Minibinder variants against MraZ

The binder covers a largely helical surface of MraZ, a transcriptional regulator from Chlorobium phaeovibrioides. Methionines and leucines make up much of this patch, which also takes in a few strand and loop residues, several serines and a pair of glutamates. The binder is a 66-residue minibinder with two helices.

Target sequence: MAGFIGKERHSIDEKGRLMIPARFRRKFADAGSCDGGASEYGRFGALYVMKTSDGSLELYEPSVWEGMGKSISALSDFNPEERLLKTLMYECLEMVELDRQGRIPLSREFLEHAGISGEVVILGADTKMIVWEPARLRGVVDGSSGRFAALAGRYF

Starting binder: GAEELRRLIAAAERLMREAAAAMERIAREVSSEEERARQLGQAGGVYGLLFAVRQNLKRRLAEVLQ

This is the structural model for those sequences.
Amino acid sequence: MAGFIGKERHSIDEKGRLMIPARFRRKFADAGSCDGGASEYGRFGALYVMKTSDGSLELYEPSVWEGMGKSISALSDFNPEERLLKTLMYECLEMVELDRQGRIPLSREFLEHAGISGEVVILGADTKMIVWEPARLRGVVDGSSGRFAALAGRYF
Amino acid sequence: GAEELRRLIAAAERLMREAAAAMERIAREVSSEEERARQLGQAGGVYGLLFAVRQNLKRRLAEVLQ
């Protein structure tokens, strides 16, 4: 199985922490206390969190991030445009470590970007997870349905 | 200014096209399902990140042109 598929409801706790679904955490099962394999990513693993333009957050595991990071690093620091693009790409990202219970901390900046204050919906999207504030997700779904209905009316 | 933002948007779009082309090549040429999924996830992640940056730049350009 290449990844997590599904939809789950969860909550952010009062400290801004999100429980990562157990199905996705299985990929971190062997990230033990060994310094050689897991030292960069803490004792219980890590994820990369990305702010999206549509107001959601995306979560990537380190193995996917490793390949993404190589592509970002290939941008030249000596080309002013590429250097600025690299900065803007990193500004959208944060590495977070899982705690013993499988939770990650989400910074206030990222919570505000996503409009999250409590309840969330987590969608599995193969190699990543997408975290939505529930009303925002409903708005996206309902807006798409409205546009579809308008298009259908035009043709029927 | 507006010209700088347009150049940055164009650069991001060029890099997005390169990531998309890599995804198409991976889908055609990588025969292992496991390795193909991993490489597509990596290239797709880069595409998604560039997309987010491009959209932010477009929003800022619209503000400058207002």

All structures and shifts in binding described here are computed from modelled interfaces, and none is measured. Each step alters the current lead, meaning the best design so far, and is compared with it. Changes always refer to binder residues, and they carry forward only when the variant becomes the lead.

1. Q42Y, in helix 2, is predicted to destabilize the complex. The binder's Gln42 lies against target Val64 and Gly67 and forms a hydrogen bond with the backbone of target Ser63. Tyrosine touches the same residues but gives up the hydrogen bond, which may account for part of the loss. The starting design remains the current lead.

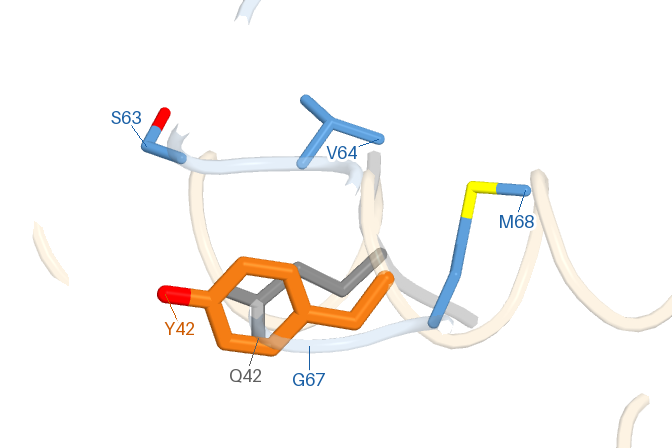
Q42Y beside target Ser63, Val64, Gly67 and Met68, with the old side chain in gray, the new one in orange and target residues in blue. Here and below, any dashes link polar atoms that lie close in one sampled model; a bond that most other predictions lack is treated as absent in the text.

2. Q42L/Q55S comes out far behind in the prediction. Leucine cannot reproduce the side-chain hydrogen bond from binder Gln42 to target Ser63, and serine has less reach than binder Gln55, which rests on target Ser53. The model cannot place this variant reliably, so its contacts are unknown, and the cost cannot be divided between the two changes.

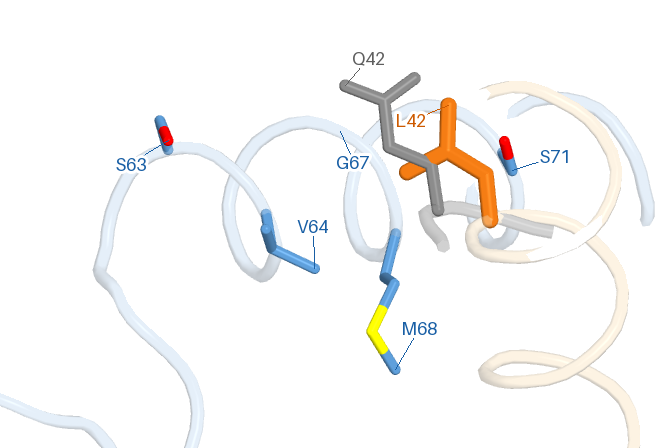
Q42L with target Ser63, Val64, Gly67, Met68 and Ser71.

3. G1S leaves predicted affinity about where it was. The position is at the binder's N-terminus, outside the helices, and neither glycine nor serine makes lasting contact with the target. The change is not kept.

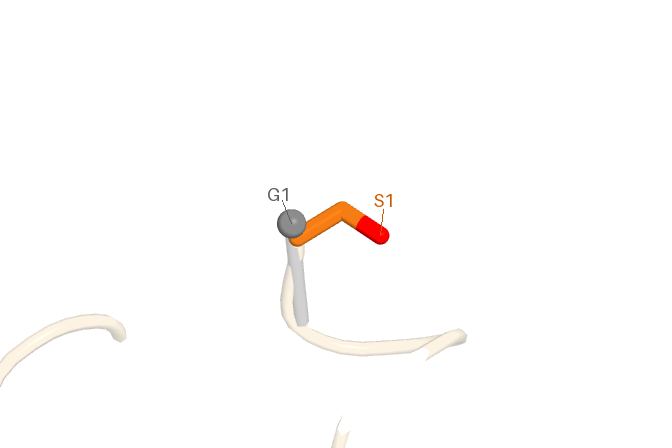
G1S, with no target residue near enough to be drawn.

4. A22K/A52M is more likely to bind, by the model. In helix 2, Ala52 only grazes target Lys51 and Ser53, whereas the long, flexible methionine settles against target Lys51, Thr52, Ser53, Cys92 and His113. In helix 1, Lys22 just reaches target Ser71, where alanine had no stable contact. Binder Arg7 loses its packing against target Glu81 but retains the salt bridge. The contacts suggest that Met52 contributes more, though neither change is tested alone. Both pass into the new lead.

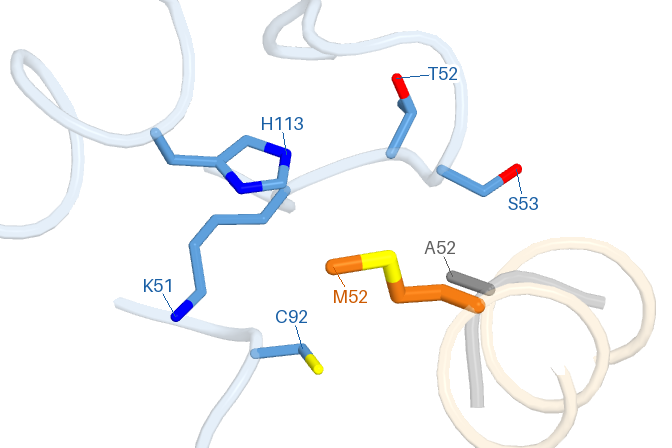
A52M among target Lys51, Thr52, Ser53, Cys92 and His113.

5. With R7E/V46I, predicted affinity is lower. Glutamate at binder position 7 replaces the salt bridge to target Glu81 with a close pair of negative charges. Binder Ile46 keeps valine's contacts with target Met68 and Ser71 and extends to Ile72. Repulsion is a plausible cause of the setback, but the pairing leaves open whether isoleucine helps or hurts. Neither change is retained.

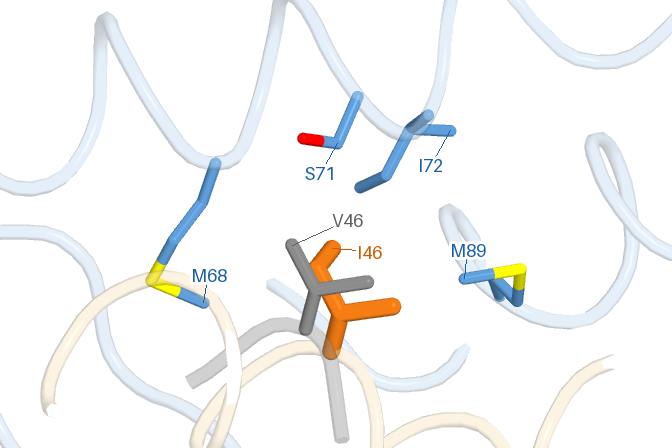
V46I with target Met68, Ser71, Ile72 and Met89.

6. Q42R comes out behind the current lead in the prediction. Like glutamine, arginine donates a hydrogen bond to the backbone of target Ser63 and lies against Val64 and Gly67, so the contacts do not explain the difference. Its charge or greater flexibility might carry a cost, and the hydrogen bond alone is apparently not enough to match glutamine.

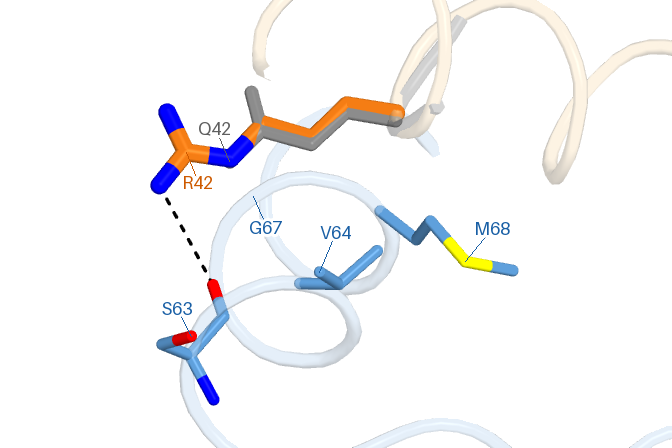
Q42R next to target Ser63, Val64, Gly67 and Met68.

7. F51E is predicted to stabilize the complex. Both side chains sit against target Ser53, in a loop, but with glutamate in place the binder's Gln55, one turn along helix 2, gains a hydrogen bond to the backbone of that serine. A polar residue may suit this spot better than an aromatic ring, or may leave Gln55 room to approach. Glu51 joins Lys22 and Met52 in the current lead.

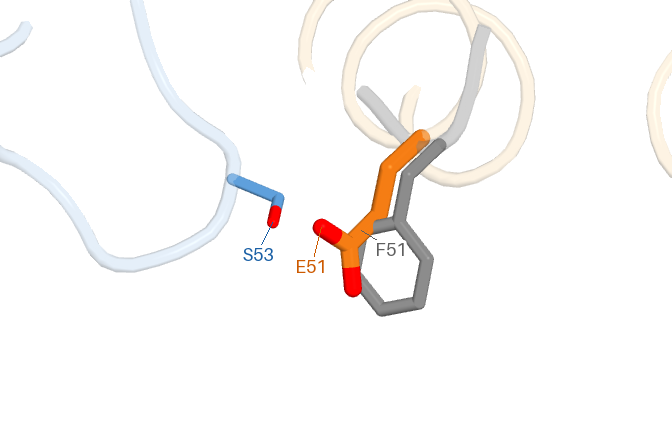
F51E beside target Ser53.

8. V46A makes the design much less likely to bind, by the model. Binder Val46 presses against target Met68, while alanine only brushes Met68 and Ser71. Alanine generally favors a helix more than valine does, so the large penalty probably reflects lost hydrophobic packing between the two proteins. Valine stays.

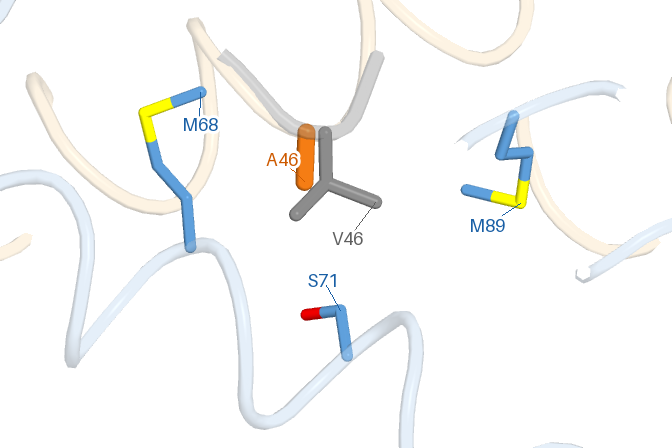
V46A with target Met68, Ser71 and Met89.

9. R38K comes out about level in the prediction. Binder Arg38 makes glancing contact with target Thr127, and lysine rests on target Ser63 instead. The positive charge is conserved and the new contact brings no evident advantage, so the current lead keeps arginine.

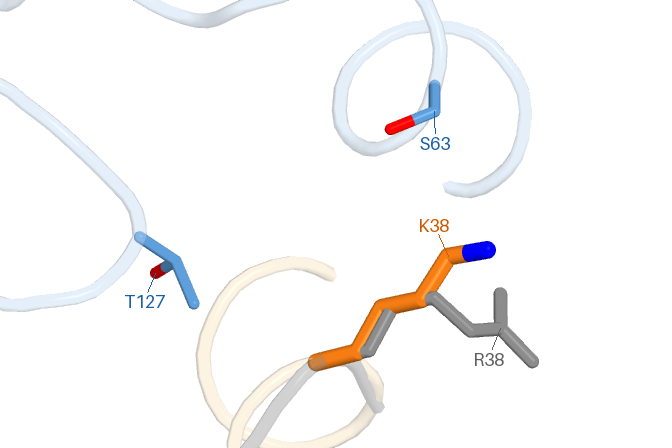
R38K near target Ser63 and Thr127.

10. L50K lowers predicted affinity. Lysine still lies against target Met89, as leucine does, but it brings a charge toward a nonpolar side chain, which probably carries a desolvation cost. Elsewhere, binder Val46 gains contact with target Ser71, while binder Gln55 loses its hydrogen bond to target Ser53, a loss that may also contribute. Leucine is retained.

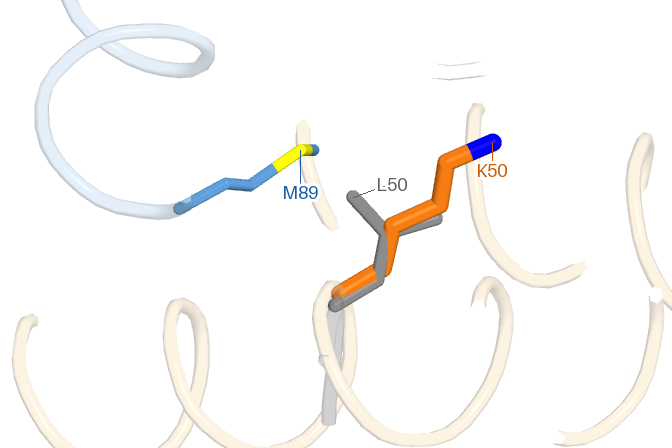
L50K beside target Met89.

11. E51Q is about as likely to bind as the current lead, by the model. Glutamine touches target Ser53 more lightly than glutamate does, at no apparent cost. Since a neutral amide does about as well, the gain in step 7 probably owes more to exchanging phenylalanine for a polar side chain than to the negative charge. Glu51 stays in place.

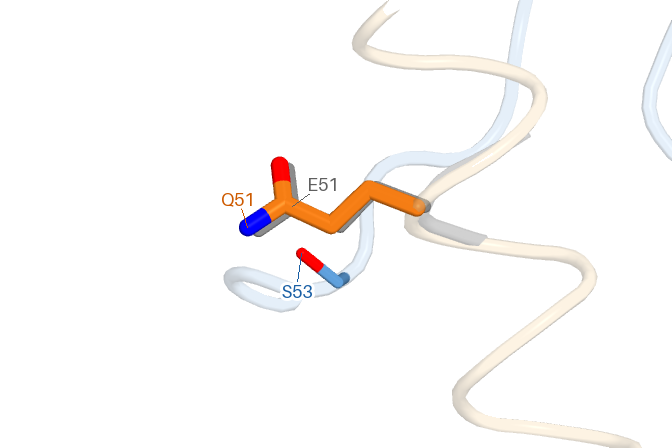
E51Q next to target Ser53.

12. Q42F is predicted to destabilize the complex severely. The ring keeps contact with target Val64 and Gly67 but cannot form glutamine's hydrogen bond to target Ser63, and binder Leu49 also loses touch with target Ile72. A rigid, nonpolar group here may disturb how helix 2 sits. The milder losses with tyrosine and arginine fit a preference for polarity at this position, and Gln42 remains.

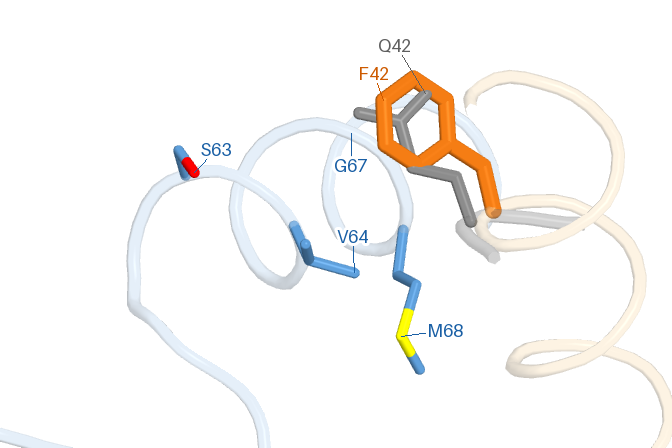
Q42F with target Ser63, Val64, Gly67 and Met68.

13. For L49Y, predicted affinity is far lower. Binder Leu49 nestles among target Met50, Ile72, Met89 and Leu93, a hydrophobic pocket built from both strand and helix residues. No dependable binding geometry emerges for the tyrosine variant. The likely reading is that the pocket has too little room for the ring or is too nonpolar for its hydroxyl.

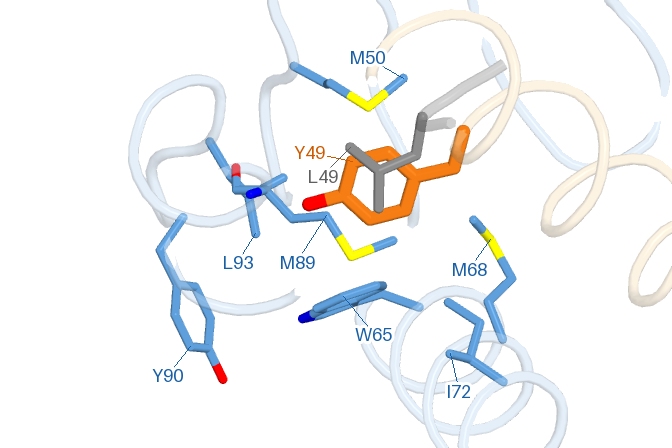
L49Y among target Met50, Trp65, Met68, Ile72, Met89, Tyr90 and Leu93.

14. L49R falls far behind in the prediction. The model again fails to settle on a bound arrangement, so there are no new contacts to inspect. To take leucine's place, arginine would have to bury a charged group among the target's nonpolar side chains. Both replacements are larger and more polar than leucine, and either property could be responsible. The current lead keeps Leu49.

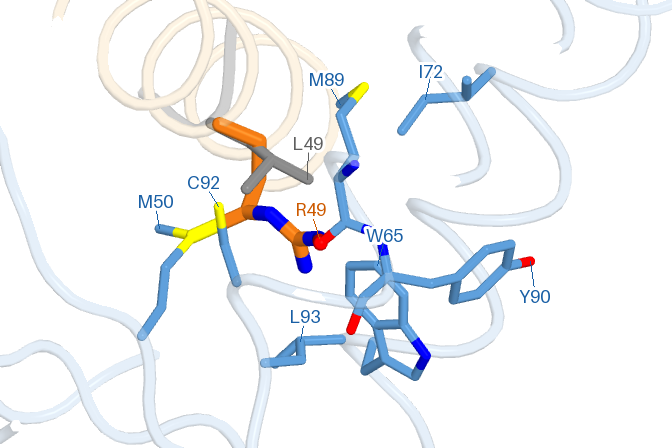
L49R among target Met50, Trp65, Ile72, Met89, Tyr90, Cys92 and Leu93.

15. R7V/L8S is less likely to bind, according to the model. Binder Val7 touches target Glu81 but cannot form arginine's salt bridge. Binder Leu8 lies against target Glu81, Leu84 and Leu85, all of which the smaller serine only skims. Binder Ala12 gains contact with target Leu85, evidently without making up the difference. The lost charge pair and the thinner packing may both matter, and neither change is kept.

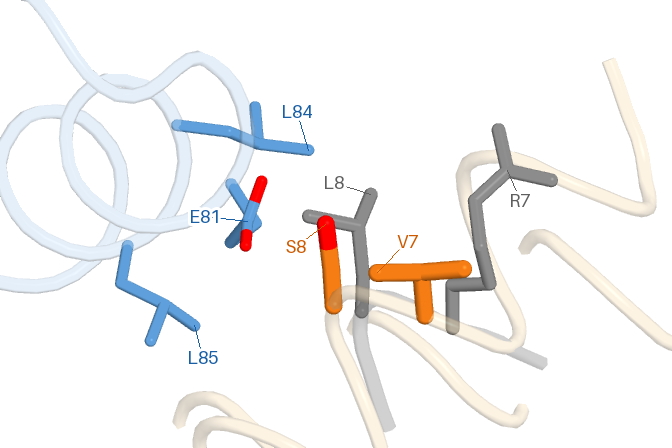
R7V/L8S with target Glu81, Leu84 and Leu85.

16. A11L comes out ahead in the prediction. In helix 1, Ala11 scarcely reaches target Glu81 and Leu85, whereas leucine fits against both and against Glu82. It probably fills a gap, meeting the target's leucine and the nonpolar stems of the glutamates. Binder Arg7 also regains its packing against target Glu81, as does binder Val46 against target Ser71. This variant becomes the current lead.

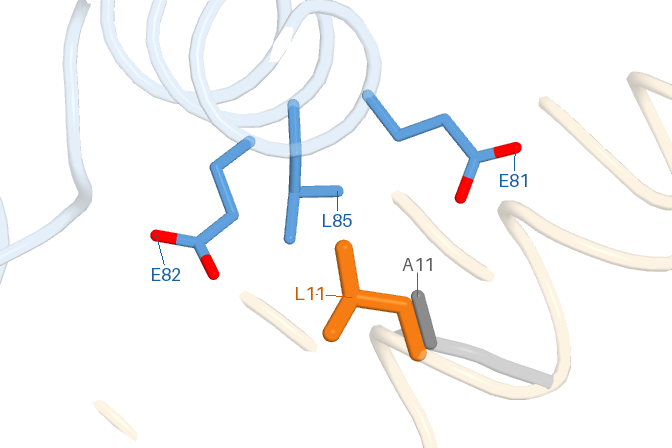
A11L beside target Glu81, Glu82 and Leu85.

17. A12S/E34P has little effect on the predicted stability of the complex. Binder residue 12 only grazes target Leu85, whether it is alanine or serine, and binder residue 34 has no persistent target contact in either form. Proline often disrupts a helix, but may be tolerated this close to the start of helix 2. The current lead is unchanged.

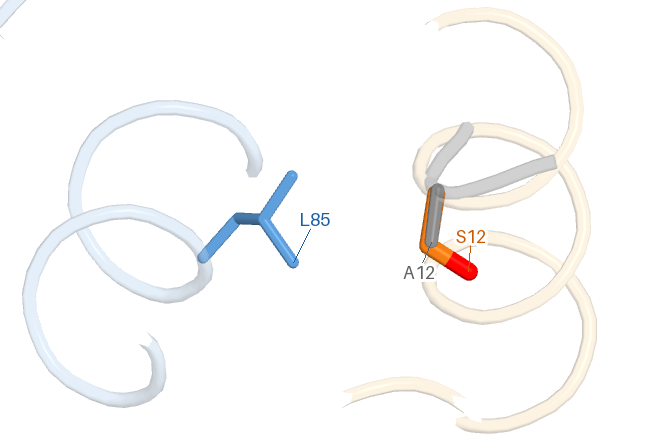
A12S near target Leu85.

18. R7H/E34M gives a much lower predicted affinity. In the current lead, Arg7 lies along target Glu81 and forms a salt bridge with it, while binder Glu34 does not engage the target. Histidine is shorter and mostly uncharged, so it is unlikely to preserve that bridge. However, the variant has no reliable modelled placement and neither change is tested alone, so the size of the drop remains unexplained. Both are discarded.

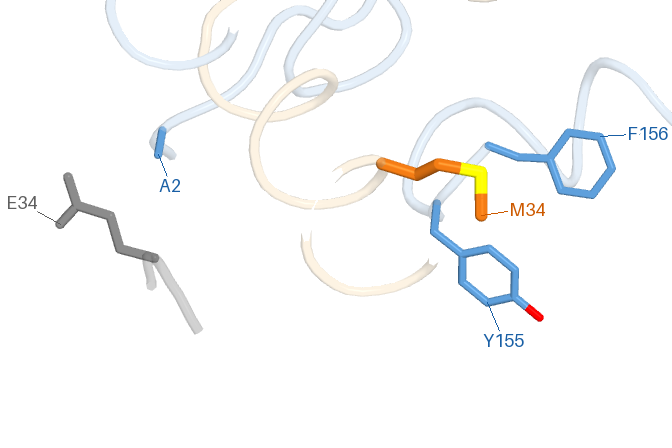
E34M, laid onto the earlier design's pose, with target Ala2, Tyr155 and Phe156.

The best design overall is the lead from step 16, which differs from the start by A11L/A22K/F51E/A52M. It comes out far ahead of the starting binder in the prediction, and its interface is modelled with confidence.

Final binder: GAEELRRLIALAERLMREAAAKMERIAREVSSEEERARQLGQAGGVYGLLEMVRQNLKRRLAEVLQ

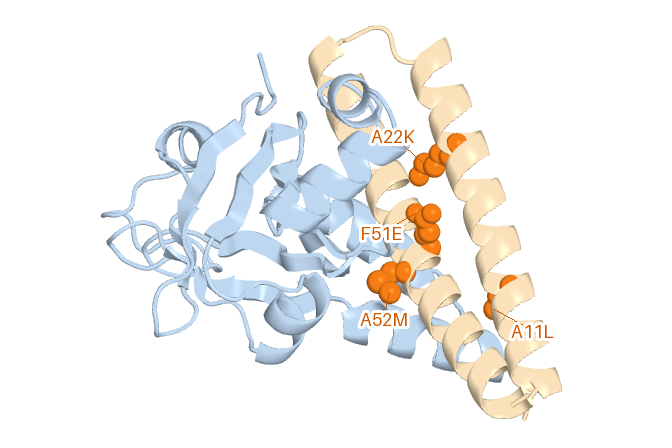
The whole final complex, with the target in pale blue, the binder in pale orange and the side chains that differ from the start as orange spheres.

Against this surface of MraZ, the predictions favor a closely fitted hydrophobic face on binder helix 2. They prefer leucine at position 49, in the pocket formed by target Met50, Ile72, Met89 and Leu93. Position 46 appears to need more bulk than alanine against target Met68, which valine supplies, and position 50 does better with leucine than lysine against target Met89. Binder Met52, introduced together with Lys22, extends the packing toward target Cys92 and His113. Binder Val53 and Leu57 cover target Leu88, although no step tests them.

Around that face, the predictions favor glutamine at binder position 42, bonded to the backbone of target Ser63, and a polar glutamate or glutamine at position 51, near the hydrogen bond from binder Gln55 to target Ser53. On helix 1 they favor leucine at position 11 against target Leu85. Paired changes also support keeping binder Arg7 opposite target Glu81 and binder Leu8 against target Leu84.

The changes to avoid, by the model, are tyrosine or arginine at binder position 49, alanine at 46, lysine at 50 and any of the tested replacements at 42, especially nonpolar ones. Every variant that gives up Arg7 also falls behind, though always with a second change present. Conservative swaps at binder positions with little or no target contact, such as 1 and 38, make little predicted difference.